The target is an ADF-H domain-containing protein from Rhipicephalinae ticks. The site is a mostly helical surface, bordered by strands and a loop near the N-terminus.

Target sequence: MSAAGVTVSEEAKAVYEALRADKKHRYVVYTLTDKHVIEAETTGGRSATFADFLEKLRQSYTDQCRWIVYDYSTTGEDGTTMDTKVFINWCPKQANIRQRMIYTSSLDALRKQLVGISTQVEVSSVEEADDAIKAALSR

Starting nanobody (VHH): QVQLVESGGGLVQAGDSLRLSCAASGRTGGIFAMGWFRQAPGKERERVASILWRSGYQDYADSVKGRFTISRDNAKRTLYLQMNTLKPEDTAVYYCAALYGLRQLYWGQGTQVTVSS

Predicted structure:
Amino acid sequence: MSAAGVTVSEEAKAVYEALRADKKHRYVVYTLTDKHVIEAETTGGRSATFADFLEKLRQSYTDQCRWIVYDYSTTGEDGTTMDTKVFINWCPKQANIRQRMIYTSSLDALRKQLVGISTQVEVSSVEEADDAIKAALSR
Amino acid sequence: QVQLVESGGGLVQAGDSLRLSCAASGRTGGIFAMGWFRQAPGKERERVASILWRSGYQDYADSVKGRFTISRDNAKRTLYLQMNTLKPEDTAVYYCAALYGLRQLYWGQGTQVTVSS
Repeated sequence: MSAAGVTVSEEAKAVYEALRADKKHRYVVYTLTDKHVIEAETTGGRSATFADFLEKLRQSYTDQCRWIVYDYSTTGEDGTTMDTKVFINWCPKQANIRQRMIYTSSLDALRKQLVGISTQVEVSSVEEADDAIKAALSR
Repeated sequence: QVQLVESGGGLVQAGDSLRLSCAASGRTGGIFAMGWFRQAPGKERERVASILWRSGYQDYADSVKGRFTISRDNAKRTLYLQMNTLKPEDTAVYYCAALYGLRQLYWGQGTQVTVSS
């Protein structure tokens, strides 16, 4: 059972598998509902660029926290491209402390259901997002 | 109504330890999470650590990982923060916060922690 009585819906788990196994989505945005259930709120297709994603954060989540799984592309020193699944805790500076407390305390309930994610990062602004993700991948 | 009372602050030297406590009174149930926040002069209040009340799952800011330990006693409805290897940058007023359900956030009045040289 999930920690703290927070659960992840079956649909939310299925959307992750569509990202992970079927490569259907570039990213998935998750929210915690008032019923203490984590749901997939929206997805981004494989054609979405990272810039498209950042603009969605700016426009749609200016003052609200969310969890995101993003299939992030990096290029290695030998020129090969690697896709790495990154768990992003989006907590913008304008988000109130209640939001921050919820999204930091409850993320483990979601993370435990998302097999194959080894990298987690907290991001508070779109301007720092790329560097924050790259730094987390180096750890 | 819910009241949170912090204790355990003080003036200590770098490298010392302190243990903060926060007792919750008023309502008997409904705590979703509790946490410690801190505010240094001229800075915004920042998260230090939080704990999900039922499961005990703990979360820490990067700046305190490995040095601070959050814990709670369900029966006493008391939150703790063990602060080891204190540094001058840990100097702040430390606030207890309690979230009842997902909407009702309560704060204590704070306790000063000062870490010198």

Numbering runs sequentially along each chain and follows no antibody scheme. At the start, the binder's CDR3 and framework covered target I97, R98, M101 and I102, its CDR2 lay along target T104, S105 and D108, and its CDR1 reached target V6 and H36. All structures and binding effects here were computed, not measured.

The first variant, A33E with L99Y, rendered the binder far less potent in the prediction, with no reliable bound pose. In CDR3, L99 had rested against target R98, M101 and I102, while A33 in CDR1 only grazed target M101 and S105. A charge or a bulky ring could each be hard to fit at that largely nonpolar patch.

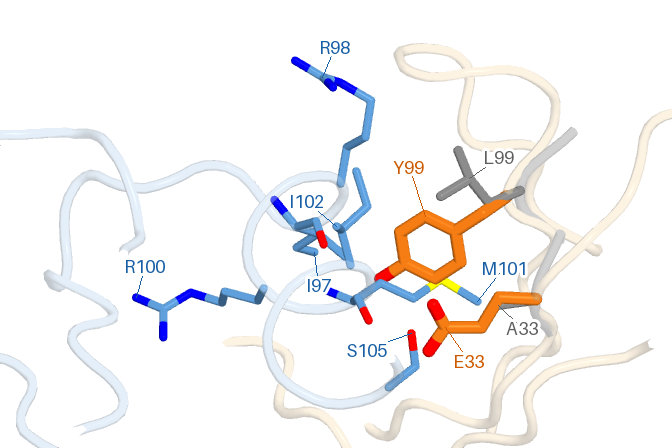
L99Y and A33E overlaid on the earlier pose near target M101 and I102, with old side chains gray, new ones orange and target residues blue. Throughout, dashed lines are the polar contacts of just the one model drawn; a bond that most other predictions lack is treated as absent in the text.

When S50R and L52I were modeled in CDR2, the complex was greatly destabilized and had no clear arrangement. Binder S50 had sat at the edge of target T104 and S105, and binder L52 against target A4 and S105. Arginine may have been too long for the serine's space, though isoleucine's different branching could also have mattered.

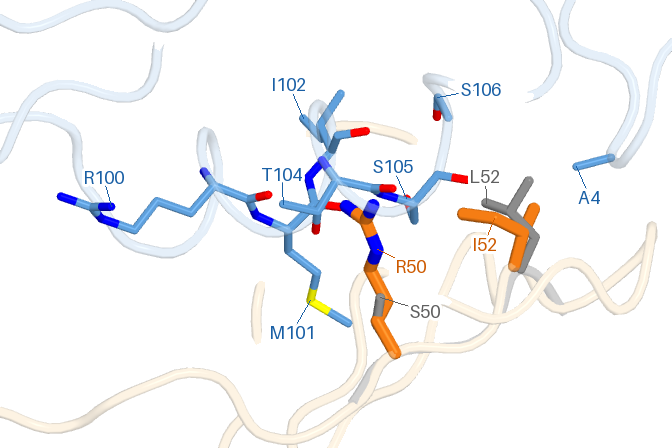
L52I and S50R overlaid on the earlier pose, beside target A4, T104 and S105.

Predicted binding with Y57N and L102D worsened sharply, leaving no dependable pose. Y57 in CDR2 had leaned on target D108. L102 in CDR3 had nestled among target L32, D34, H36 and I102, with a backbone hydrogen bond to target R98. Aspartate there would put a charge against hydrophobic side chains and another acid, which is probably costly.

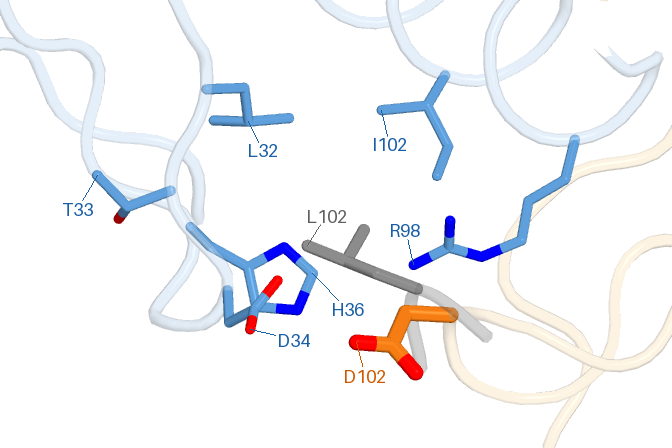
L102D among target L32, D34, H36 and I102.

A33W with S55F made the binder much less potent by prediction, and its placement became uncertain. Both changes put large rings where small residues had been, A33 near target M101 and S105, and S55 in CDR2 against target A4. Crowding at either spot is a plausible cause.

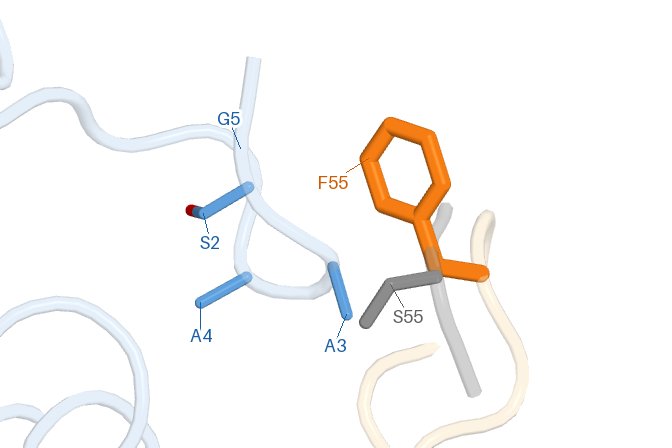
S55F beside target S2, A3, A4 and G5.

When R54A and R103Q were modeled, the complex was stabilized, and this became the best design so far. Position 54 in CDR2 only brushed target A4 before and after. In CDR3, R103 gave up a salt bridge to target D34, and the glutamine just skimmed target D34 and R98. Binder F32 also lost target H36, and binder L102 lost target D34. These contacts don't explain the gain.

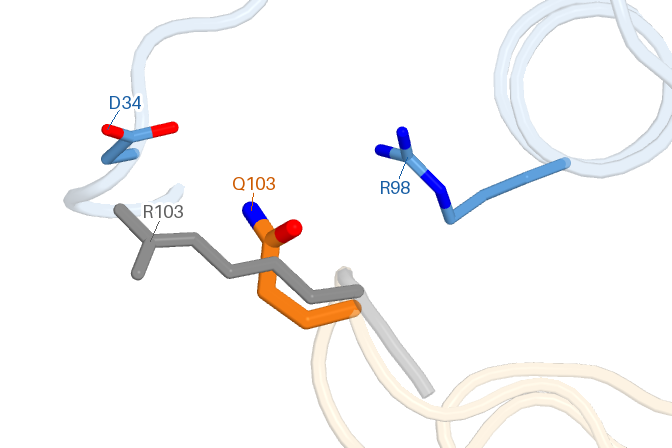
R103Q next to target D34 and R98.

Binding with G29V, A54L and Q103Y added to that design was predicted to worsen greatly, and no trustworthy pose emerged. G29 in CDR1 had made no lasting contact, while binder A54 and Q103 had met the target only lightly. With so little contact to lose, added bulk or the loss of glycine's flexibility may have been responsible.

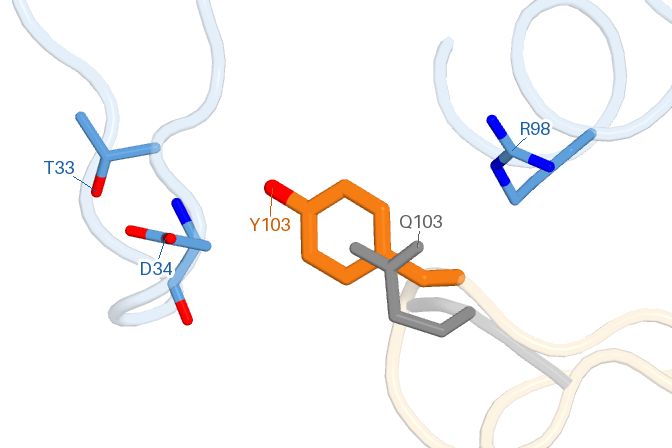
Q103Y near target T33, D34 and R98.

L52I, Y57L and L102R together rendered the binder far less potent in the model, with no settled position on the target. Binder L52 had lain against target S105, and binder Y57 against target D108. Binder L102 had fitted between target L32, H36 and I102, where a long, charged arginine seems a poor match, although the CDR2 changes may share the blame.

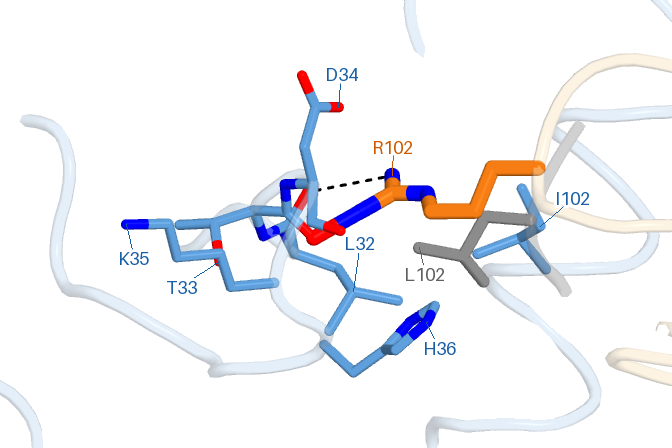
L102R among target L32, D34, H36 and I102.

When F32Y, S50T and G56K were modeled, the complex was stabilized, and all three were carried forward. In CDR1, Y32 kept the ring's contacts with target A4 and V6 and added a hydrogen bond to target S106. Binder S50, by now hydrogen-bonded to target T104, traded that bond for threonine's packing against target M101. Position 56 in CDR2 stayed clear of the target.

Elsewhere, binder R45 gained target I97, binder L102 exchanged target L32 for V6, binder L99 lost target R98, and binder D59 came near the like-charged target E122. The extra hydroxyl at 32 and methyl at 50 are plausible sources of the gain, but neither was tested alone.

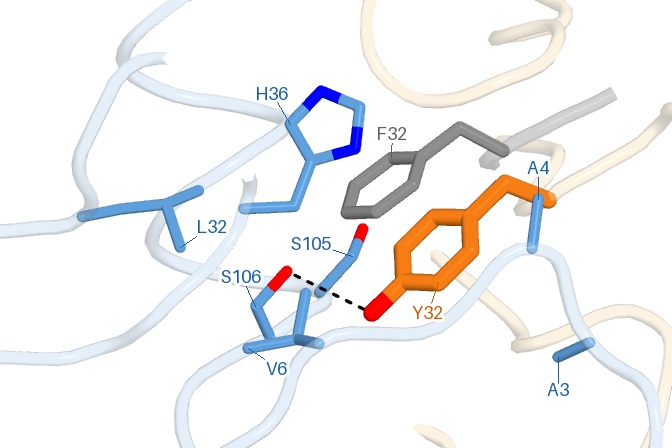
F32Y with target A4, V6 and S106.

Computed binding with Y57D and Q103V worsened greatly, and the binder could not be placed reliably. Binder Y57 had been lying across target S105, L107 and D108, so aspartate would remove that packing and probably repel the target's acid. Binder Q103 had formed a backbone hydrogen bond to target R98, which a β-branched valine might disturb by reshaping the loop.

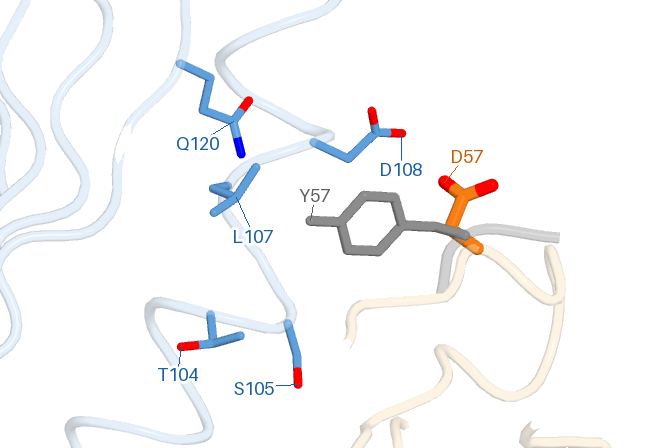
Y57D overlaid on the earlier pose, near target S105, L107 and D108.

Y57N, A97I and G101S left the binder far less potent in the prediction. Binder N57 hydrogen-bonded to target D108 but lost the tyrosine's broad packing. In CDR3, S101 barely reached target H36, much like the glycine. Binder I97 now pressed on target M101, while binder F37 and T50 lost their contact with it. The new contacts apparently did not repay the ones they replaced.

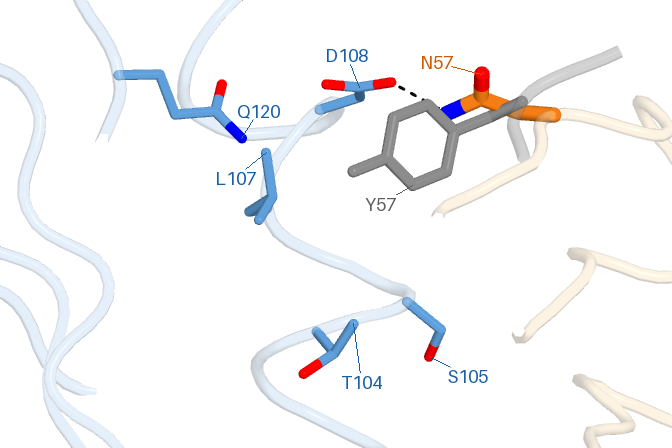
Y57N near target S105, L107 and D108.

When T28Q, S55G and Y57R were modeled, the complex was stabilized, giving a new best design so far. Binder R57 kept the packing on target S105, L107 and D108, and added a salt bridge to that aspartate and a hydrogen bond to the backbone of target T104. Binder positions 28 and 55 had no stable contact before or after, and binder R45, R47 and L52 lost packing on target I97, T104 and S105, respectively. Arginine's long stem and charged tip offer the likeliest explanation, though the other changes could have helped indirectly.

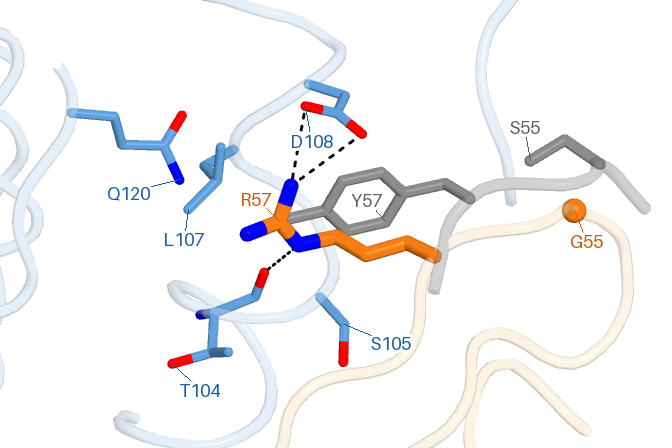
Y57R and S55G with target T104, S105, L107 and D108.

Binding with R57H, L99D and L102Y was predicted to worsen severely, and no convincing pose remained. Histidine is shorter than arginine and mostly neutral, so it would probably lose the salt bridge to target D108. In CDR3, aspartate would face the nonpolar target M101 and I102, and tyrosine would need more room by target H36.

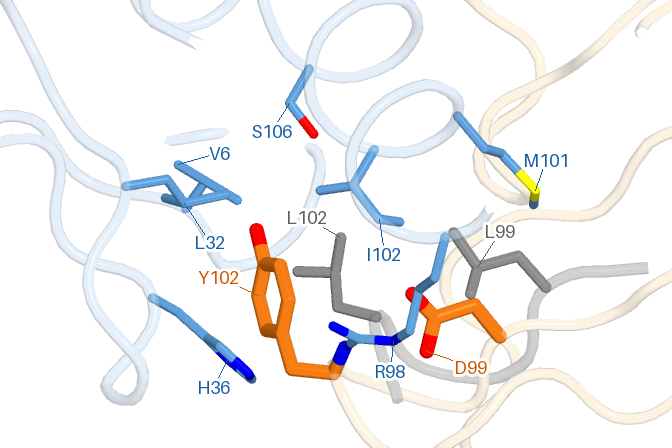
L102Y and L99D near target H36, R98, M101 and I102.

D59L, A97Y and L102M rendered the modeled binder far less potent, without a well-defined complex. D59 in CDR2 had rested on target T104, and binder A97 had just reached target M101, where tyrosine might crowd its neighbors. Methionine is a mild substitute for the leucine against target H36 and I102, but its own effect can't be separated here.

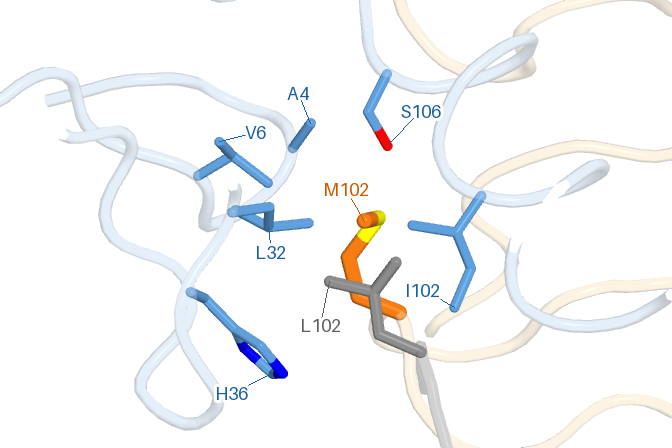
L102M among target V6, L32, H36 and I102.

When Y32R, L52M and L102H were modeled, the complex was strongly destabilized and its geometry became unclear. Binder Y32 had covered target A3 and A4 while bonding to target S106, whereas binder L52 hardly met target S105. Losing the ring and setting a polar histidine against target I102 could both have hurt.

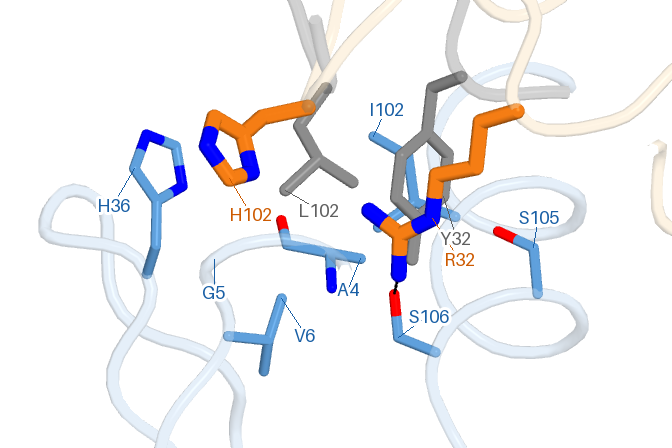
L102H and Y32R near target A4, H36, I102 and S106.

Predicted binding with Y32D and L105M worsened greatly. Binder D32 only skimmed target S2, A3 and A4 and made no hydrogen bond to target S106. In CDR3, M105 lay on target R98 and M101, where leucine had covered target I97 and R98. The hydrogen bonds from binder R57 to target T104 and from binder L102 to target R98 also disappeared, suggesting a shift across the interface.

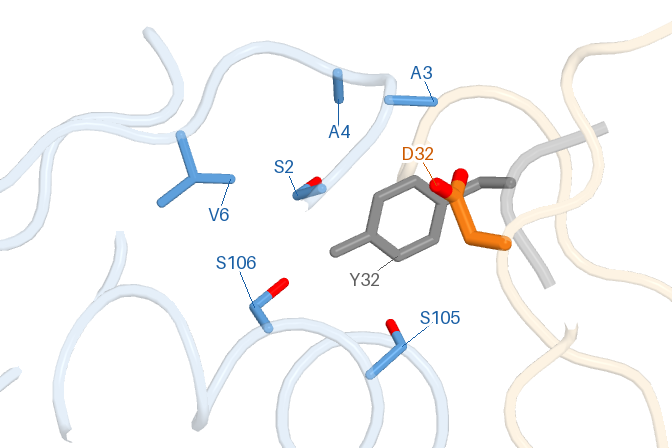
Y32D beside target S2, A3, A4 and S106.

The best design overall carried T28Q, F32Y, S50T, R54A, S55G, G56K, Y57R and R103Q. It had a confidently modeled interface and was predicted to bind far better than the start.

Final sequence: QVQLVESGGGLVQAGDSLRLSCAASGRQGGIYAMGWFRQAPGKERERVATILWAGKRQDYADSVKGRFTISRDNAKRTLYLQMNTLKPEDTAVYYCAALYGLQQLYWGQGTQVTVSS

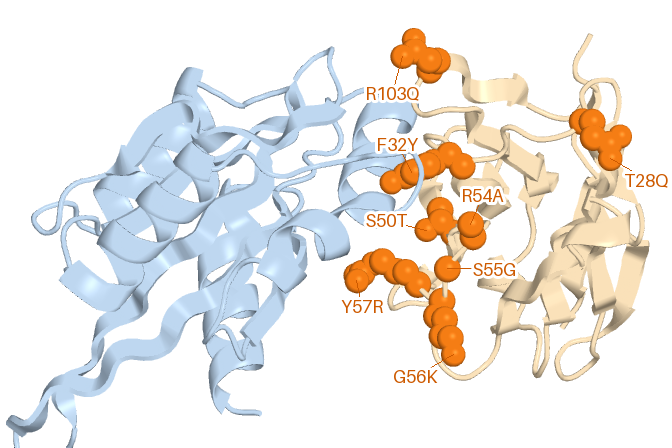
The whole final complex, with the target pale blue, the binder pale orange and side chains that differ from the start as orange spheres.

For this target, the predictions favor a hydrophobic center, with binder F37, L99, L102, L105 and W107, plus a small T50, covering target I97, M101 and I102. Around it they favor residues that make polar contacts. At binder position 32 that means a ring with a hydroxyl for target S106, and at 57 a long, positive side chain for target D108. Binder R47 pairs with target E122, binder Q103 hydrogen-bonds to target H36, and the CDR3 backbone holds target R98.

The predictions argue against acids at binder positions 32, 57, 99 and 102, larger residues in place of binder A33 or A97, and replacing binder L102. Every variant combined several changes, so these preferences are inferences, best supported where a pattern recurred.